# Changing a nanobody against a DUF1436 family protein

The target is a DUF1436 family protein from unclassified Cyanobacteriota: MSMVRVYLYGVDRKVLIPKMAQTEDGMLVETAPVEMFDVTDVDTWKAHVYKQLVEGLKYIKGKDQTTNPGSAILEKLNLSKWSDFERFSVMYIIHRGPKFISVYSTGRADDGMWTQGKSHRTFHPRAPLDIVVTEMVMDLLKEPEAIKKEPRLLLG

The starting nanobody, numbered sequentially along its chain, is: QVQLQESGGGLVQAGGSLRLSCAASGTTFSIYSMGWYRQAPGKEREFVATIVEDGSTNYADSVKGRFTISRDNAKNTVYLQMNSLKPEDTAVYYCAVYSIWIPAGRGNGGYWGQGTQVTVSS

The two are predicted to dock like this:
């Protein structure tokens, strides 16, 4: 089992990919480090997504849960508030389960909570991972508008 | 607003059984994982059992073979059947749910109930 989360952030379209971990209670959580790429550097961050899917999840024992993993993203972007990141980002998820590999986009509910977005693709669990990653990359590259609500915040 | 309502706690003799329930409401998202955690007086909260949407389960070693977790996805409800209860199982039991759509900055998608007391007398 593995998971990758890929954020697309800001007017400059930065790609952020946190390390993922599985806790002993089976939860899938983000951890440091967070890798950052320009979206145009497609071959580089695509290769990183593939590598993370192949490597799988690191295991975190007991109460040694990650420190606030959102702080790793904020530190990488030199931001002080999660809302400053969240308002200008979208997230894609690849989840390798025992029965399916799933690619999700994400969206916002009316209350501002993250939810499943419009795009959901499923693949056979033995599907070639390069095909799965390519489909997610092509979907992500079509995201021109994740970032338009308050342009001045994106220039800081 | 996600609301979690635990029920089924109480006082029971050692060797007895209890069944805990927790219903989740007010979600605008699919719940990936539901589970139970417990905290005894003076101790840190510990993992007990979780169940994910595909039916896969995880148990703490201290409860394996005695406790069984299950979920009803149509009702967004998780159950914990606790058999062969021991005095060391005495704790407040908390329901928790997790969503894979909630990013890390919002606590990695974790939501918690108020807890229900389980007391096992010898």
């Amino acid at each position: 089992m593995s998971m990758v989360r890929v954020y697309l952030y800001g007017v400059d379209r930065k790609v952020l990919i946190p390390k993922m971990a599985q806790t002993e209670d089976g939860m899938l959580v983000e951890t440091a480090p967070v890798e950052m790429f320009d979206v145009t550097d497609v071959d580089t961050w695509k290769a990183h997504v593939y590598k993370q899917l192949v490597e799988g999840l690191k295991y975190i024992k007991g109460k040694d849960q990650t420190t606030n993993p959102g702080s790793a993203i904020l530190e990488k972007l030199n931001l002080s508030k999660w809302s400053d990141f969240e308002r200008f980002s979208v997230m894609y998820i690849i989840h390798r389960g025992p029965k399916f590999i799933s690619v999700y986009s994400t969206g916002r509910a009316d209350d501002g909570m993250w939810t499943q977005g419009k795009s959901h693709r499923t693949f056979h669990p033995r599907a070639p991972l390069d095909i799965v990653v390519t489909e997610m990359v092509m979907d992500l590259l079509k995201e021109p508008e994740a970032i338009k609500k308050e342009p001045r915040l994106l220039l800081g | 607003q996600v609301q979690l309502q635990e029920s089924g706690g109480g006082l029971v003799q050692a060797g007895g059984s209890l069944r805990l329930s927790c219903a989740a409401s007010g979600t605008t998202f699919s719940i990936y994982s539901m589970g139970w955690y417990r905290q005894a007086p003076g101790k840190e909260r510990e993992f007990v059992a979780t169940i994910v949407e595909d039916g896969s389960t995880n148990y703490a070693d201290s409860v394996k073979g005695r406790f069984t977790i299950s979920r009803d996805n149509a009702k967004n409800t998780v159950y914990l059947q606790m058999n062969s209860l021991k005095p060391e199982d005495t704790a407040v039991y908390y329901c928790a749910v997790y969503s894979i759509w909630i990013p890390a900055g919002r606590g990695n998608g974790g939501y918690w109930g108020q807890g229900t007391q389980v007391t096992v007398s010898s």

None of these binders has been made or tested, so every structure and binding effect is a prediction.

## Trial 1

How do W101H and R106W affect binding strength?

Predicted binding strength decreases. In the binder's CDR3, Trp101 rests against target Tyr104, Thr106, Thr115 and Gln116, while Arg106 forms a salt bridge with target Glu86. The variant cannot be placed reliably, but the smaller ring, the lost charge or both may be responsible.

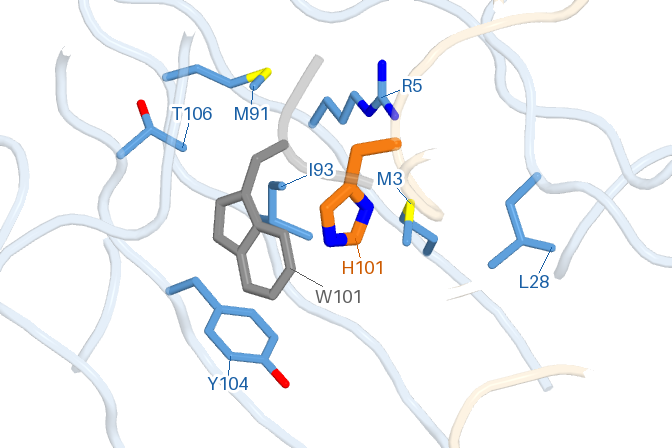
W101H laid onto the earlier pose, with the old side chain gray, the new one orange, and target residues including Tyr104 and Thr106 blue. Throughout, dashed lines are the polar contacts of just the one model drawn; the text goes by what most predictions agree on, which may be fewer bonds.

## Trial 2

Is binding preserved, improved or reduced following W101N and R106L?

It is predicted to be greatly reduced. The same binder positions give up an aromatic surface and a positive charge. With no dependable pose, weaker packing and a broken salt bridge remain inferences.

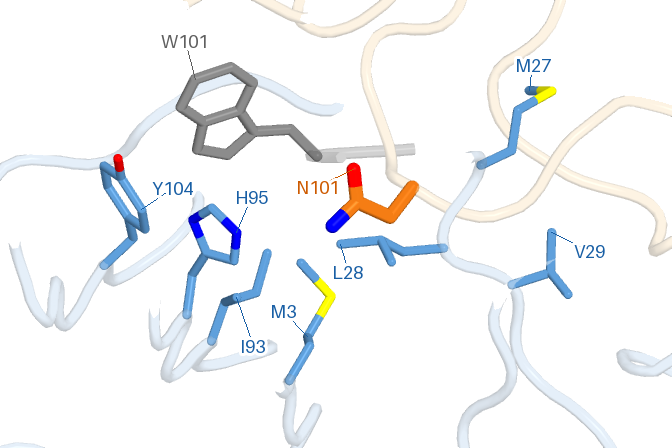
W101N overlaid on the earlier pose, with target Ile93, His95 and Tyr104.

## Trial 3

What do P103Y and N108T do to affinity?

They sharply lower predicted affinity. In CDR3, Pro103 nestles against target Tyr7, Trp82 and Trp114, and Asn108 meets target Val29. Tyrosine may fit poorly among those rings, but the new arrangement is uncertain and neither change is isolated.

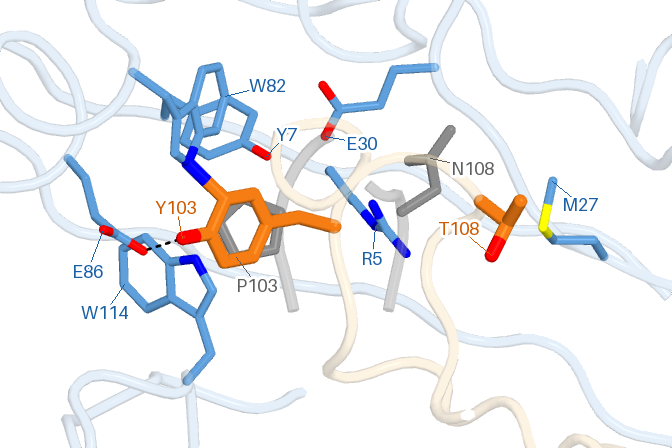
P103Y and N108T with target Tyr7, Trp82 and Trp114.

## Trial 4

With I100M and W101S, does the binder hold on any differently?

Yes, its modelled hold weakens. Binder Ile100 lies against target Met3, Ile93 and Tyr104, with a backbone hydrogen bond to Arg5. No reliable pose emerges, though trading the neighbouring tryptophan for serine plausibly removes useful nonpolar surface.

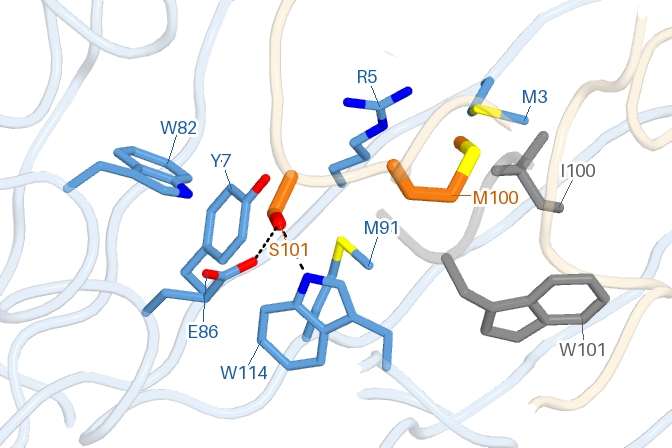
I100M and W101S with target Met3, Arg5 and Trp114.

## Trial 5

How does I102V affect recognition of the target?

Predicted recognition suffers. Binder Ile102 touches target Trp114 and hydrogen-bonds through its backbone to Arg5. Valine could make that bond too, so its shorter side chain may support the loop less well, though its placement is unresolved.

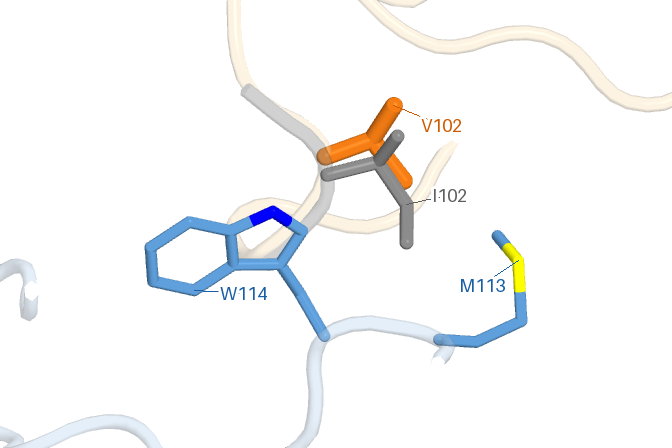
I102V with target Met113 and Trp114.

## Trial 6

What is the verdict on N58F and Y98V?

The prediction is detrimental, so the starting sequence remains the working design. Asn58 in CDR2 contacts target Asp25. Tyr98 in CDR3 leans on target Met27 and hydrogen-bonds to Arg5 and the Leu28 backbone. Valine's side chain cannot form such bonds, and phenylalanine may suit an acidic neighbour poorly, but no trustworthy pose confirms either explanation.

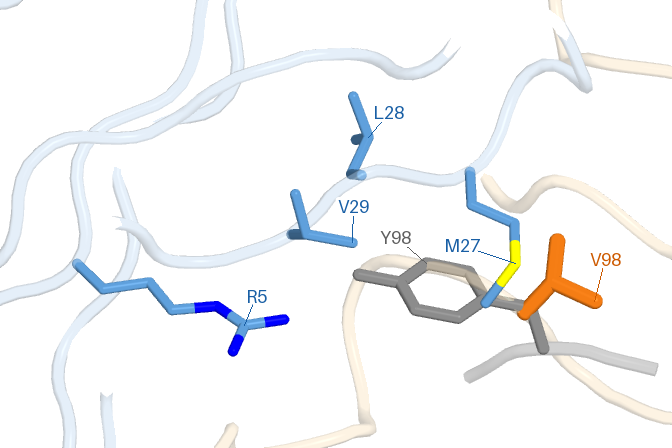
Y98V with target Arg5, Met27 and Leu28.

## Trial 7

What impact do Y98R and I102M have on binding strength?

Computed binding strength increases, and both changes enter the working design. Binder Arg98 still meets target Met27 but exchanges tyrosine's hydrogen bonds for a salt bridge with Asp25. Binder Met102 keeps the backbone bond to target Arg5 while losing Trp114. The charge pairing may outweigh these losses and others at binder Thr28 and Asn108, although the credit cannot be divided.

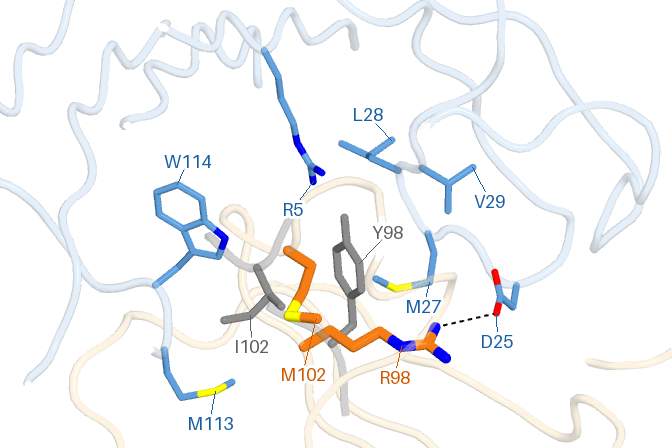
Y98R and I102M with target Arg5, Asp25, Met27 and Trp114.

## Trial 8

Do Y32L and R98S preserve, improve or reduce binding?

They reduce predicted binding. In CDR1, Leu32 retains tyrosine's contact with target Leu28 and adds Met3 and His95. Binder Ser98, however, loses the salt bridge to target Asp25 and only grazes Met27. The added nonpolar contacts apparently fail to compensate.

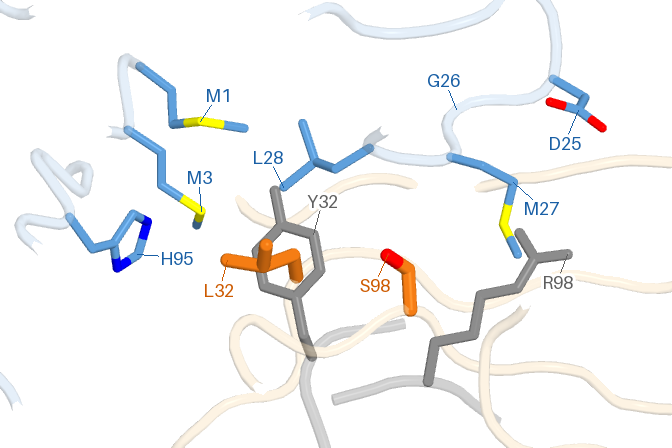
Y32L and R98S with target Asp25, Met27 and Leu28.

## Trial 9

What happens to affinity with F29D and V52I?

Predicted affinity rises greatly, and both changes are carried forward. In CDR2, Val52 only brushes target Gly26, whereas the longer Ile52 reaches Gln22. Binder Tyr32 also gains contact with target Met1 and Gln22, hydrogen-bonding to the latter. A snugger fit around Gln22 may explain the gain. Binder position 29 has no steady contact before or after, leaving its role unexplained.

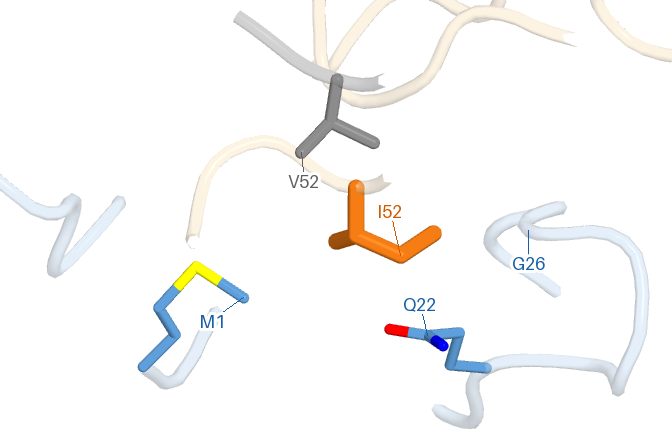
V52I with target Met1, Gln22 and Gly26.

## Trial 10

Does swapping in Y32I and N58K alter the binder's hold?

Yes, it is expected to hold far less well. Binder Ile32 keeps target Leu28 but loses Met1 and Gln22, having no hydroxyl for the hydrogen bond. Binder Lys58 drops asparagine's bond to the target Glu24 backbone and merely skims the nearby acidic residues. Either loss could matter.

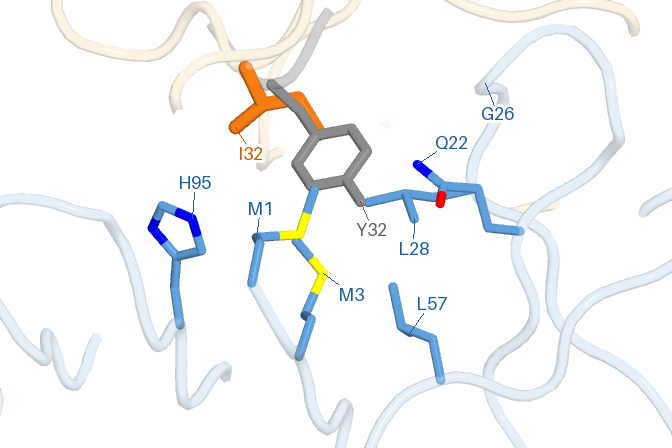
Y32I with target Met1, Gln22 and Leu28.

## Trial 11

How well is the target recognised after Y32L and N58K?

Modelled recognition suffers badly. Binder Leu32 touches target Met3, Leu28 and His95, but the hydrogen bonds to Gln22 and Glu24 disappear again. Binder Ser33 and Thr50 also lose bonds to the target backbone. Nonpolar packing seems a poor substitute for this polar network.

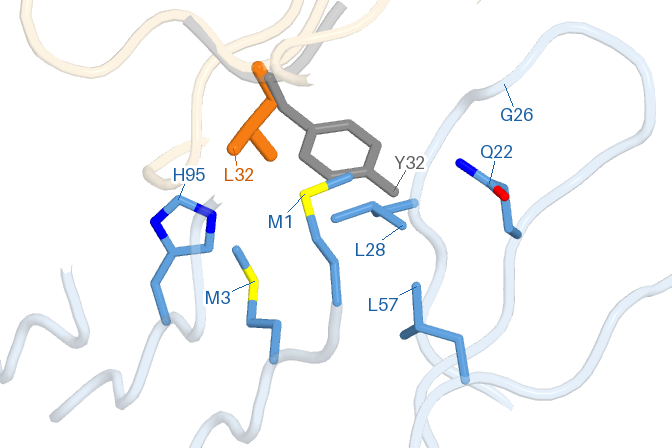
Y32L with target Met3, Gln22, Leu28 and His95.

## Trial 12

What is the verdict on Y32N and S99A?

They are strongly detrimental in the prediction. Binder Asn32 still bonds to target Gln22 and touches Leu28, but lacks tyrosine's packing against Met1 and Gln22. Binder position 99 stays marginal, and Thr50 loses its bond to target Asp25. This suggests that the tyrosine ring matters alongside its hydrogen bond.

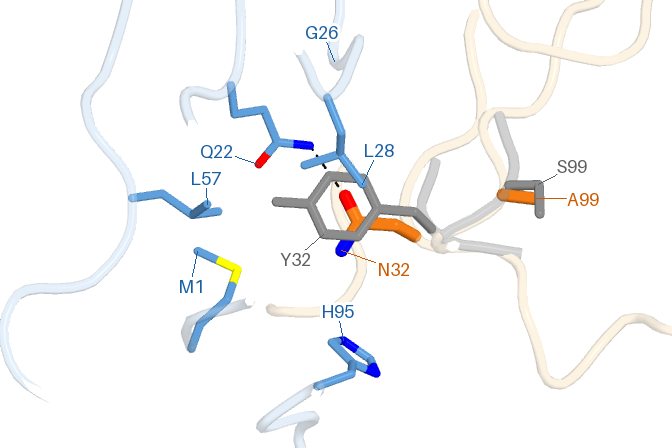
Y32N and S99A with target Met1, Gln22 and Leu28.

## Trial 13

How does P103F influence binding strength?

Predicted strength is about the same, and the working design keeps proline. Binder Pro103 sits against target Trp82, Met91 and Trp114, whereas Phe103 scarcely reaches Arg5 and Leu28. Binder Ala104 picks up target Trp82 and Met91, so the loop may compensate by rearranging.

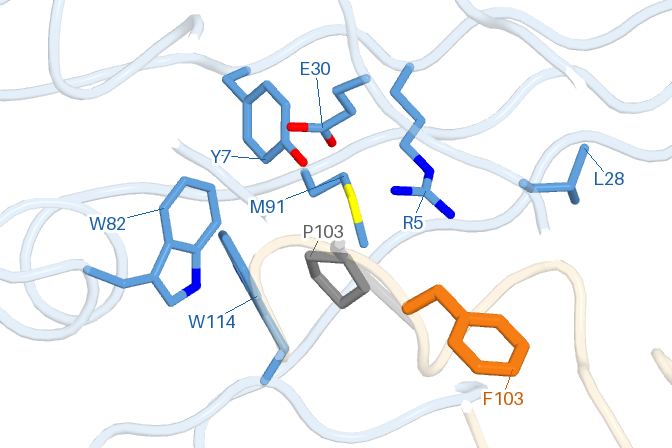
P103F with target Trp82, Met91 and Trp114.

## Trial 14

Is binding preserved, improved or reduced with R98N and I100V?

Computed binding is preserved, though neither change is kept. Like arginine, binder Asn98 contacts target Met27, and it adds a hydrogen bond to the Leu28 backbone. Binder Val100, branched and nonpolar like isoleucine, retains target Met3, His95, Tyr104 and the backbone bond to Arg5. Such similar contacts probably explain the similar result.

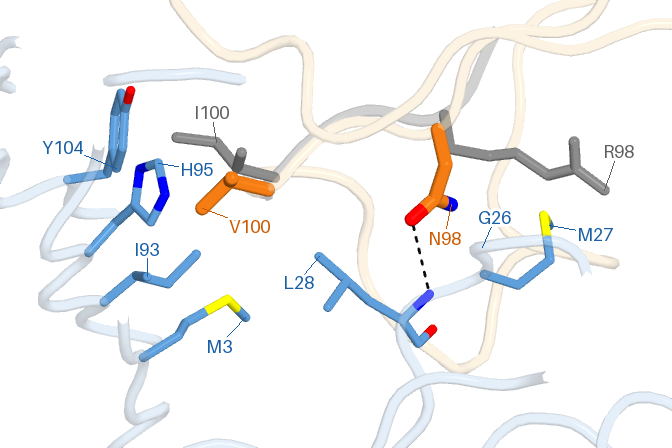
I100V and R98N with target Met3, Met27, Leu28 and Tyr104.

## Trial 15

What do D54W and W101Y do to affinity?

They leave predicted affinity essentially unchanged and are not adopted. In CDR2, Trp54 keeps aspartate's contact with target Met1 and adds Gly97 and Pro98. Binder Tyr101 retains target Tyr104 and Gln116 and adds Ile93, Thr106, Trp114 and Thr115. Another large aromatic seems acceptable here, though the extra contacts bring no net gain.

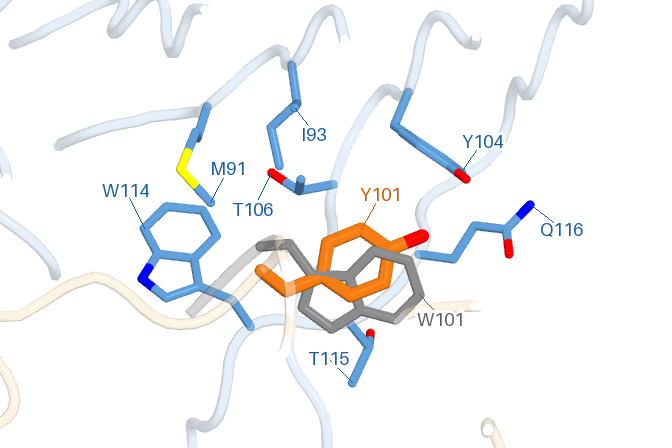
W101Y with target Ile93, Tyr104, Trp114 and Gln116.

## Trial 16

Does the binder hold on differently with N108T?

Yes, it is predicted to hold better, and the change joins the working design. Neither side chain steadily touches the target, so direct contacts do not explain this. Elsewhere, binder Gln1 gains a hydrogen bond to target Asp111, Trp101 meets target Ile93, and the Ala104 backbone bonds to target Glu30. Threonine may help by shaping CDR3.

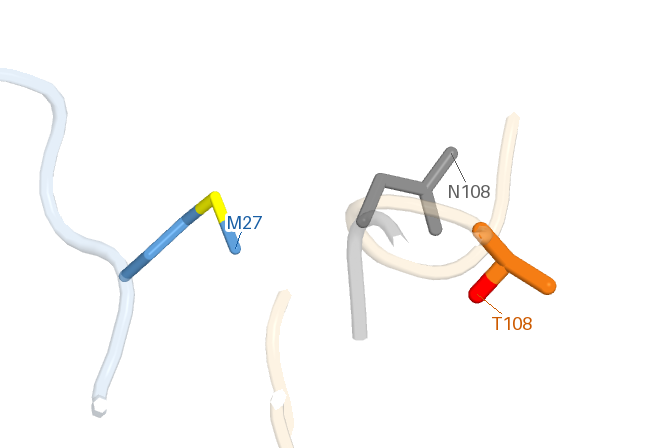
N108T with target Met27.

## Trial 17

What effect do I100N and G105I have on recognition?

Predicted recognition suffers severely, and both changes are dropped. Binder Ile100 fits against target Met3, His95 and Tyr104, while Gly105 hardly touches the target. The variant has no convincing pose. A polar amide may suit that patch poorly, or replacing glycine may strain the loop.

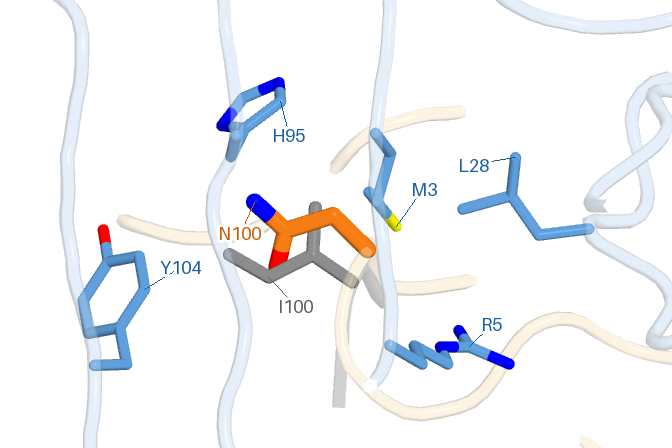
I100N overlaid on the earlier pose, with target Met3, His95 and Tyr104.

## What does this target want from a binder?

The best design comes from trial 16, carries F29D, V52I, Y98R, I102M and N108T, and is predicted to bind far better than the start, with a confidently modelled interface: QVQLQESGGGLVQAGGSLRLSCAASGTTDSIYSMGWYRQAPGKEREFVATIIEDGSTNYADSVKGRFTISRDNAKNTVYLQMNSLKPEDTAVYYCAVRSIWMPAGRGTGGYWGQGTQVTVSS

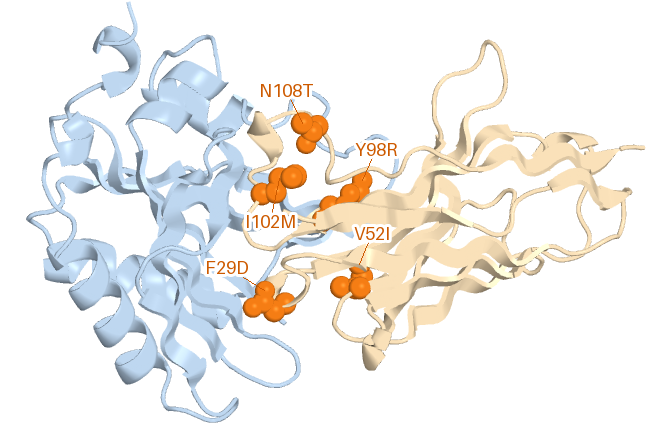
The final complex, with the target pale blue, the binder pale orange and side chains that differ from the start as orange spheres.

Along the target's Gln22 to Leu28 stretch, the predictions favor hydrogen bonding combined with close packing. Binder Tyr32 and Ile52 meet target Gln22, Asn58 bonds to the target backbone, and Tyr37, Thr50 and Arg98 engage target Asp25. Asparagine also appears tolerated at binder position 98.

Further along CDR3, they favor a branched nonpolar residue at 100 and a large aromatic at 101, both against target Tyr104, with backbone bonds from 100 and 102 to target Arg5. The best binder keeps Pro103 against the target's tryptophans and Arg106 paired with target Glu86, and benefits from Thr108 without direct contact.

The predictions argue against valine at binder position 102. Less certainly, because those changes come in pairs, they also discourage replacing Tyr32, Asn58 or Arg106, placing tyrosine at 103 or isoleucine at 105, making 100 polar, or shrinking 101 to histidine, asparagine or serine.